# Mutating a minibinder against a Drosophila cubilin CUB domain

The target was a CUB domain of the Drosophila melanogaster cubilin homolog.

Target sequence: CGGLLYADSTEQELASPGFPNGYEKYLQCNWTIVPRSPSMGGVLVSFVNFDLEQGPISVCLYDNLTVTTKDKGKDPQQTTLCGVKHNHEYRGKEYVNLLLRTDGSYSGRGFTLLYTSR

Starting binder: QPPPEELSEAEAAARLRELQEQTKRPEDSLEEFARRVAAAGREMGYEAFRRQEEGRLGSEEEVRAAYREFLRNLAVVERYDRLVAAR

Predicted complex (target, then binder):
Amino acid sequence: CGGLLYADSTEQELASPGFPNGYEKYLQCNWTIVPRSPSMGGVLVSFVNFDLEQGPISVCLYDNLTVTTKDKGKDPQQTTLCGVKHNHEYRGKEYVNLLLRTDGSYSGRGFTLLYTSR
Amino acid sequence: QPPPEELSEAEAAARLRELQEQTKRPEDSLEEFARRVAAAGREMGYEAFRRQEEGRLGSEEEVRAAYREFLRNLAVVERYDRLVAAR
């Protein structure tokens, strides 16, 4: 799982391994999404489904997805997600990176998202 | 309710057991639970919390209230972690 993906004007889908039946234990999946052409307006990622194991007090201690967004000339920003999420979108003019880490117990359904560049 | 910094070890432990029971891992030792949650929670500032919780909560007021609750719970976790470390 993971790898380099190219976003273009056509929306493309990414799903976590095993969606919707549940993700496997001990995953480390690393996706990097870049615009297919440098002249494009950057990568937009829109989550359609998101269901990972919820951590205690909103701390994503067990299973998580770390989303890193990078704009040219700026420091990357990271958001770490778990639980059930709705309407999350991320934009990175240079790239968006997704790191899925799962541990040895419980699974959620996983996630699906659409990525595009305009 | 007493502020988290005034809780005895037993009072903090009782609050932590309630938090641990909300997870799927109530069998972890309470000491390990506290240490791990305190370490990870210390990294959660308001902006990170807001980005994590946006879309679920309807207003900035609701997000700020949830963040205050998060901080209160984190303080209990940190209190217990410190008390156990001082044994």

All structures here were modeled, and every effect on binding is a prediction rather than a measurement.

## Tyrosine in place of Gly41

Binder Gly41, in helix 2, grazed target Val59. It was tyrosine that was evaluated here, and the mutant was a far looser predicted binder than the starting design. No reliable pose emerged, perhaps because a ring could not fit where glycine had sat.

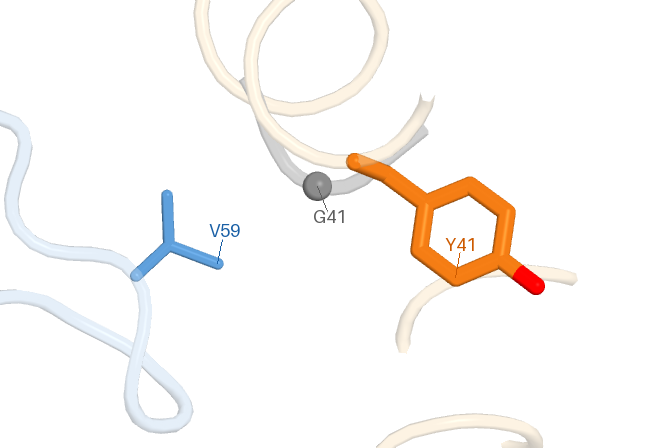
Tyrosine in place of Gly41 near target Val59, with the old side chain gray, the new one orange and target residues blue. Dashes in these pictures mark polar contacts in a single prediction; the text follows the consensus of the predictions, so the two can differ.

## Lysine in place of Arg25, glutamate in place of Phe49

Binder Arg25 formed salt bridges with target Glu53 and Asp103, lay against Tyr62 and Ser105, and hydrogen-bonded to the latter. Binder Phe49 brushed target Ser58. Given both mutations, the mutant was expected to fall far short of the working design, still the starting sequence. Its placement was uncertain, leaving the cause unresolved.

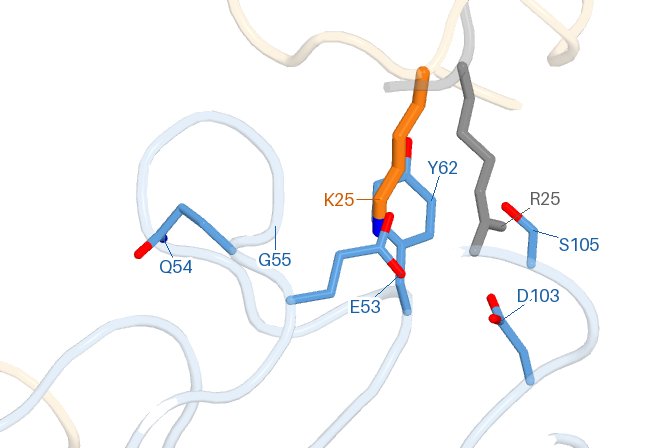
Lysine in place of Arg25, overlaid on the earlier pose, near target Glu53, Tyr62, Asp103 and Ser105.

## Methionine in place of Arg51, isoleucine of Glu53, valine of Asn73, phenylalanine of Leu74

Binder Arg51 hydrogen-bonded to target Thr79 and the Gln78 backbone, and binder Glu53 paired with target Lys85. The binder's Asn73 and Leu74 rested on target Ile57. Carrying all four mutations, the binder was predicted to underperform the working design badly. It had no dependable pose; stripping two charged contacts may have contributed.

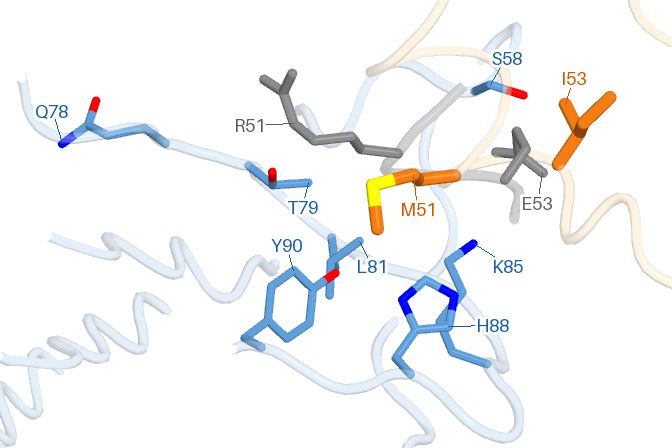
Methionine in place of Arg51 and isoleucine in place of Glu53, near target Gln78, Thr79 and Lys85.

## Phenylalanine in place of Glu54

Binder Glu54, in helix 3, hydrogen-bonded through its backbone to target His88. Under this mutation, predicted affinity went up, and the mutant became the working design. Phe54 made no consistent target contact, so the contacts did not explain the gain.

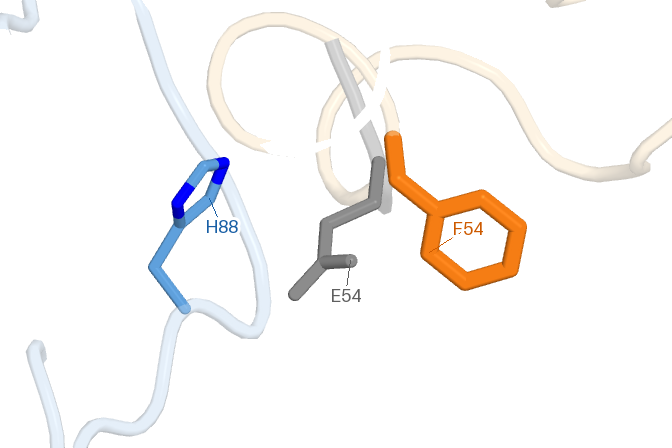
Phenylalanine in place of Glu54, near target His88.

## Isoleucine in place of Gln52

Binder Gln52 hydrogen-bonded to the target Ser58 backbone and, in the starting model, used its own backbone to bond to Lys85. Versus the working design, the isoleucine mutant was predicted to be much the weaker binder. No trustworthy pose was found. A hydrocarbon side chain cannot replace the amide's hydrogen bond, which was plausibly an anchor.

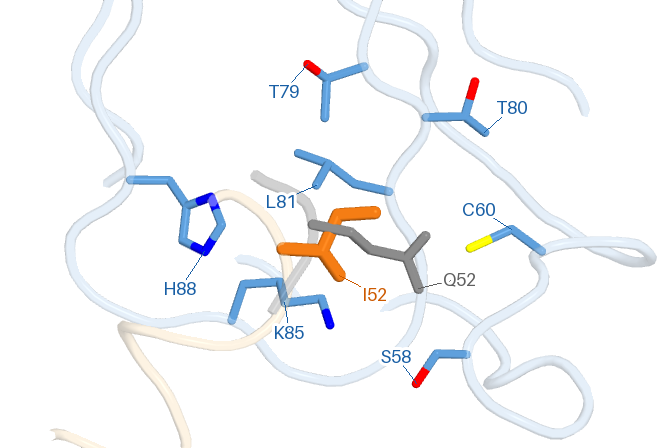
Isoleucine in place of Gln52, near target Ser58, Leu81 and Lys85.

## Histidine in place of Arg25, glycine in place of Leu57

Binder Arg25 engaged target Glu53, Asp103, Tyr62 and Ser105, while binder Leu57, in another loop, had no lasting contact. With this pair evaluated, the result was a tighter predicted binder, and both mutations were carried forward.

His25 hydrogen-bonded to target Glu53 and lay against it and Tyr62, and Gly57 grazed target Asn87. Binder Arg51 lost its bond to target Thr79, but the backbones of binder Gln52 and Arg56 gained bonds to target His88 and Asn87, respectively. Glycine's flexibility may have let its loop settle closer, though neither mutation was tested alone.

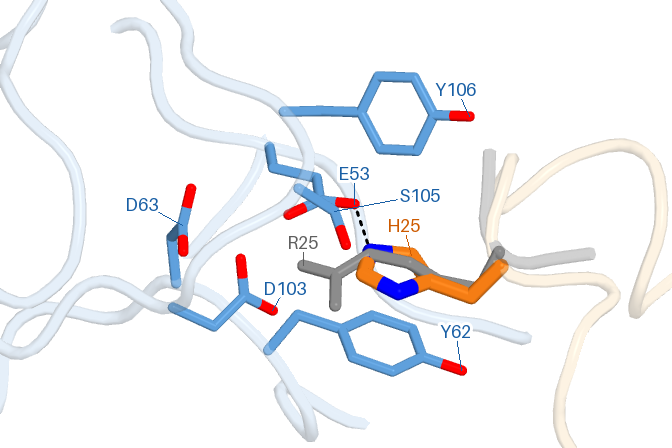
Histidine in place of Arg25, near target Glu53, Tyr62, Asp103 and Ser105.

## Asparagine in place of Arg36, aspartate of Glu53, leucine of Phe54, arginine of Gly57

Binder Arg36 lay on target Leu61, and binder Glu53 bonded to target Ser58 and Lys85. Binder Phe54 skimmed target His86, Asn87 and His88, and Gly57 skimmed Asn87. Given these mutations, the mutant was expected to bind far less well than the working design.

The pose shifted. Asp53 kept the Lys85 salt bridge and reached target Thr80, Leu81 and His88. Leu54 met target Ser58, while Asn36 and Arg57 made only glancing contacts. Binder Gln52 and Arg56 lost their hydrogen bonds, which the new contacts apparently could not offset.

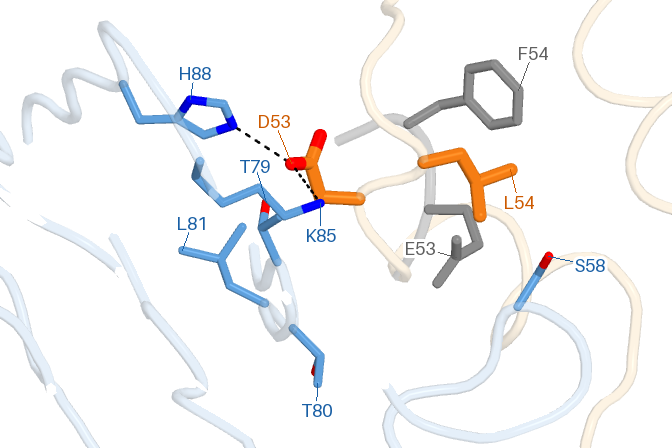
Aspartate in place of Glu53 and leucine in place of Phe54, with the old binder overlaid on the new pose, near target Ser58, Thr80, Lys85 and His88.

## Glutamine in place of Lys24, leucine in place of Gln52

Binder Lys24 leaned on target Tyr106, and Gln52 bonded to target Ser58 and His88. The binder carrying both mutations was predicted to underperform the working design by a wide margin. Gln24 still touched Tyr106. Leu52 kept the backbone bond to His88 and nestled against target Ser58, Leu81 and Lys85, but lost the Ser58 hydrogen bond, the likelier cause.

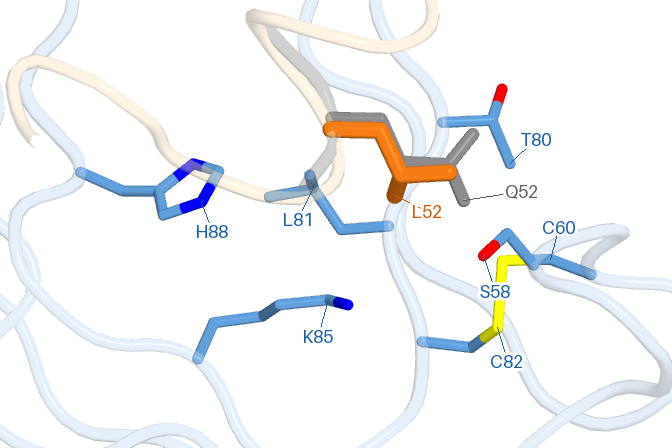
Leucine in place of Gln52, near target Ser58, Leu81, Lys85 and His88.

## Phenylalanine in place of Gln20

Binder Gln20, in helix 1, had no regular target contact. Under this mutation, predicted affinity went down. Phe20 found no partner either, and binder Thr23 came away from target Tyr62, suggesting that the ring disturbed the nearby loop.

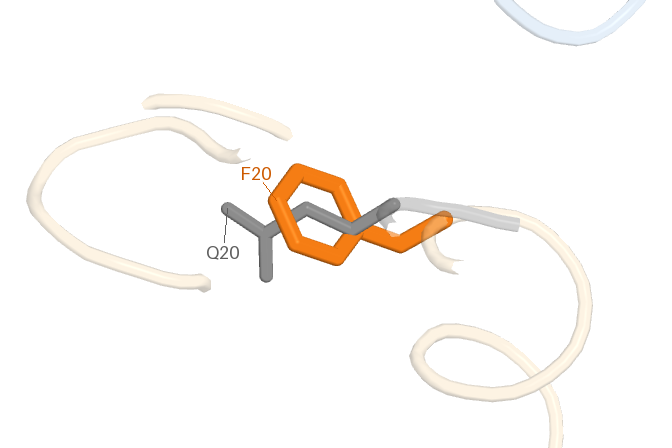
Phenylalanine in place of Gln20, with no target residue close enough to draw.

## Phenylalanine in place of Gln20, methionine of Gln22, valine of Phe33, isoleucine of Val76

Of these binder residues, only Phe33 had a steady contact, with target Pro56. Versus the working design, the mutant was predicted to be the stronger binder, and all four mutations were kept.

Phe20 now covered target Pro56 and Ile57, Val33 only skimmed the surface, and Met22 and Ile76 had no steady contacts. Binder Asp28 gained a hydrogen bond to target Tyr62, binder Val37 and Ala40 reached target Val59, and binder Thr23 lost its contacts. Since Phe20 alone had scored worse, shrinking residue 33 may have made room for it, but no mutant isolated that pairing.

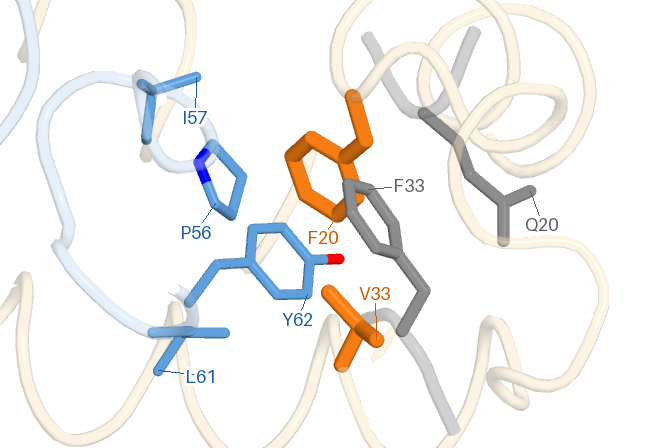
Valine in place of Phe33 and phenylalanine in place of Gln20, near target Pro56, Ile57, Leu61 and Tyr62.

## Glutamine in place of His25, alanine of Gly41, valine of Gln52, methionine of Phe54

Binder His25 engaged target Glu53 and Tyr62, and Gln52 bonded to target Ser58 and His88. Binder Gly41 brushed target Val59, and Phe54 brushed His86 through His88. Evaluated together, these mutations gave a far looser predicted binder with no credible pose. Losing the Gln52 amide was again a suspect, though one among four.

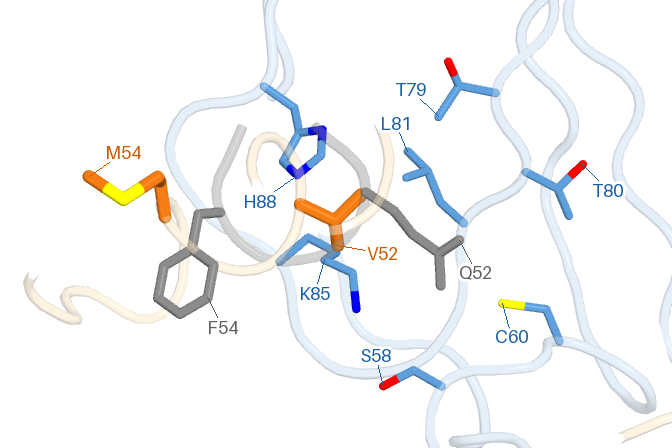
Valine in place of Gln52 and methionine in place of Phe54, overlaid on the earlier pose, near target Ser58, Lys85 and His88.

## Histidine in place of Arg51, phenylalanine in place of Gln52

Binder Arg51 by now only grazed target His88, while Gln52 bonded to Ser58 and His88. Given this pair, the mutant was expected to fall short of the working design. His51 bonded to target His88 and Tyr90, and Phe52 pressed against target Ser58, Cys60, Leu81 and Lys85. The added packing seemingly could not make up for the missing Ser58 hydrogen bond and the lost bond between binder Gly55 and His88.

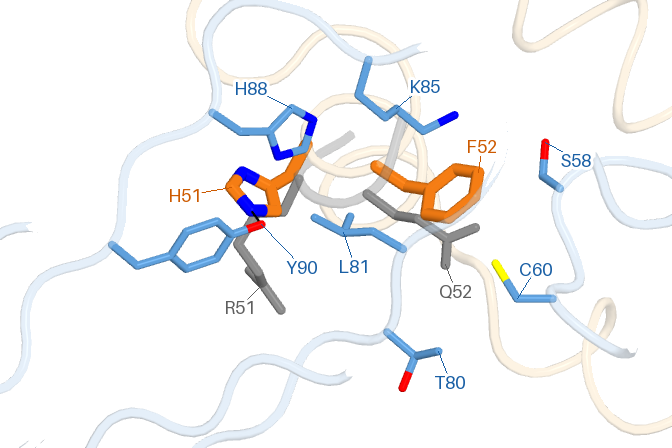
Phenylalanine in place of Gln52 and histidine in place of Arg51, near target Ser58, Leu81, His88 and Tyr90.

## Alanine in place of Val37, tyrosine in place of Phe70

Binder Val37 touched target Pro56, Ile57 and Val59, and Phe70, in helix 4, touched Ile57. Carrying both mutations, the binder greatly underperformed the working design in the prediction. Both new residues met Ile57, but Ala37 lost Pro56 and Val59, and binder Asp28 lost target Tyr62. Alanine probably underfilled this hydrophobic patch, though the tyrosine hydroxyl may also have been costly.

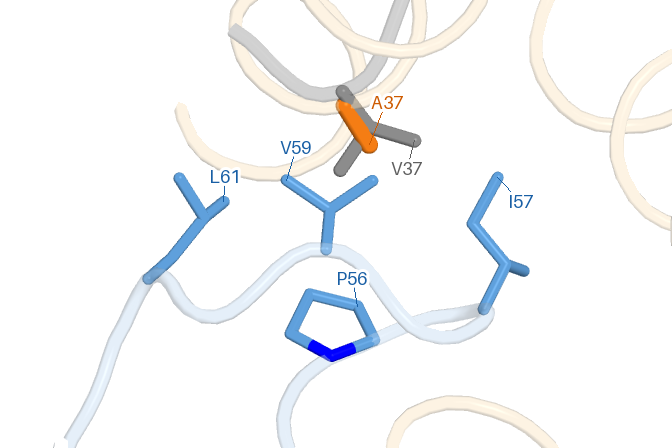
Alanine in place of Val37, near target Pro56, Ile57 and Val59.

## Histidine in place of Glu53

Binder Glu53 lay against target Ser58, hydrogen-bonded to it and formed a salt bridge with Lys85. Under this mutation, predicted affinity dropped sharply. His53 still touched Ser58 but made neither bond, and binder Leu19 and Ala40 lost target Ile57 and Val59, respectively. A carboxylate probably suited this lysine and hydroxyl better than a largely neutral ring.

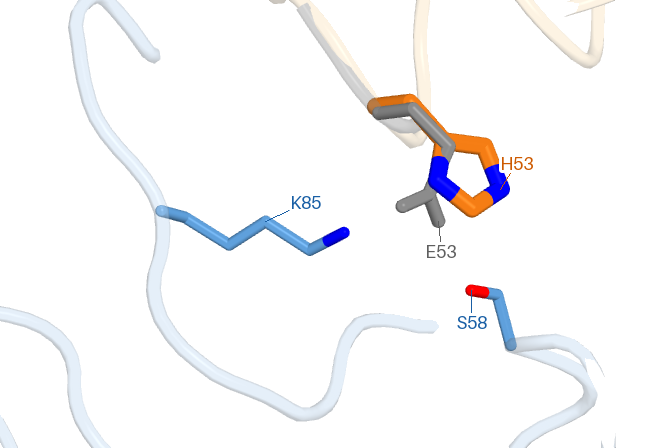
Histidine in place of binder Glu53, near target Ser58 and Lys85.

## Proline in place of Asp28, tryptophan in place of Gly55

Binder Asp28 hydrogen-bonded to target Tyr62, and the Gly55 backbone to target His88. Versus the working design, the mutant was predicted to bind much more weakly.

Pro28 merely brushed Tyr62. Trp55 made broad contact, including target Phe47, Phe50, Leu81 and Tyr90, but binder Gln52 lost its His88 bond and binder Arg56 came close to the like-charged target Lys85. The bulky ring may have displaced its loop, although the lost Tyr62 bond could also have mattered.

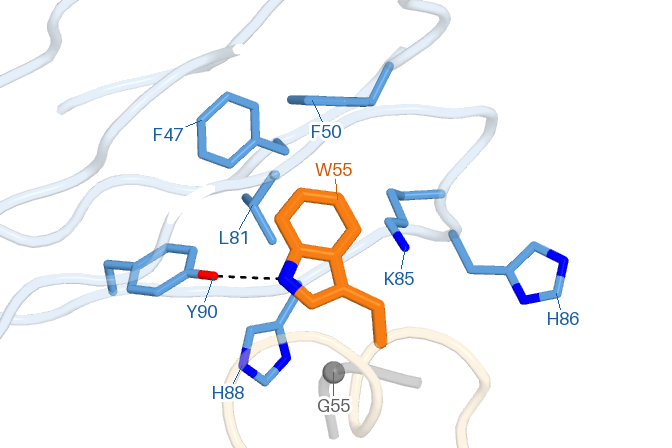
Tryptophan in place of Gly55, near target Phe47, Phe50, Leu81, His88 and Tyr90.

## Tyrosine in place of Phe20, isoleucine in place of Val37

Binder Phe20 and Val37 both rested on target Pro56 and Ile57, and Val37 also on Val59. With these two mutations evaluated, the result was a looser predicted binder than the working design. Tyr20 gained a hydrogen bond to target Tyr62 but left Ile57, and Ile37 left Val59. Either loss of hydrophobic contact could have been responsible.

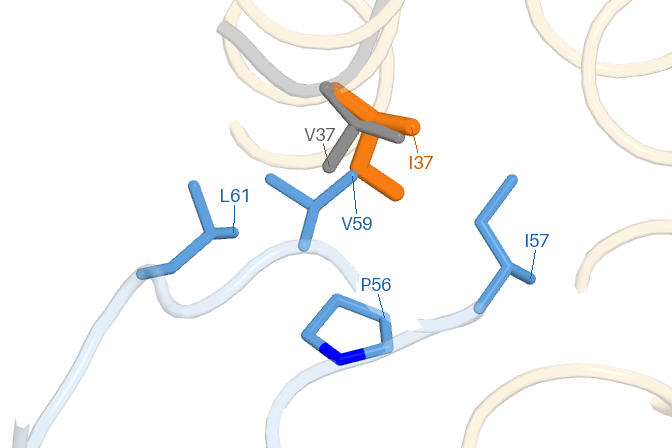
Isoleucine in place of Val37, near target Pro56, Ile57 and Val59.

## Methionine in place of Val37

Binder Val37 spanned target Pro56, Ile57 and Val59. Given methionine, the mutant was expected to fall far short of the working design. Met37 kept all three contacts and added target Leu61, but binder Leu19 and Leu74 lost Ile57, and Ala40 lost Val59. The longer side chain likely propped the surfaces apart.

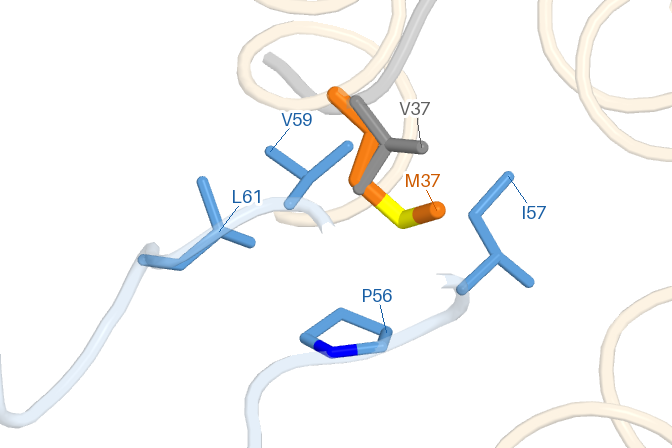
Methionine in place of Val37, near target Pro56, Ile57, Val59 and Leu61.

## The final design and what the target wanted

The best design carried Phe20, Met22, His25, Val33, Phe54, Gly57 and Ile76. It had a confidently modeled interface and was predicted to bind far better than the start.

Final binder: QPPPEELSEAEAAARLRELFEMTKHPEDSLEEVARRVAAAGREMGYEAFRRQEFGRGGSEEEVRAAYREFLRNLAIVERYDRLVAAR

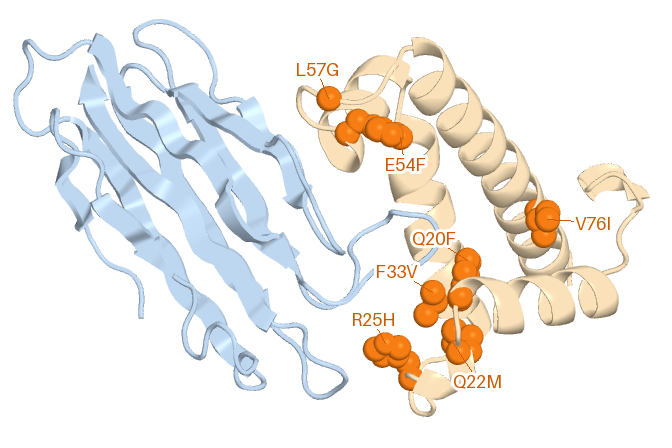
The final complex, with the target pale blue, the binder pale orange and the side chains changed from the start as orange spheres.

The predictions favored a snug, mostly hydrophobic cradle for target Pro56, Ile57 and Val59, built from binder Leu19, Phe20, Val37, Ala40, Phe70, Asn73 and Leu74. Valine suited position 37 better than any smaller or larger residue tried, and Phe20 appeared only in favored designs that also had Val33. Alongside, binder His25 and Asp28 supplied hydrogen bonds to target Glu53 and Tyr62, respectively, and Arg36 covered target Leu61.

Around target Ser58 and Lys85 through Glu89, the predictions favored polar contacts: binder Gln52 for the Ser58 backbone, Glu53 for Ser58 and Lys85, the Gly55 backbone for His88, and Arg56 for Asn87 and Glu89. They also favored phenylalanine over glutamate at binder position 54, for unclear reasons. They argued against hydrophobic residues at 52, replacing binder Glu53, and adding bulk at Gly41 or, less certainly, Gly55. Extra packing repeatedly failed to raise predicted affinity when it came at the expense of these contacts.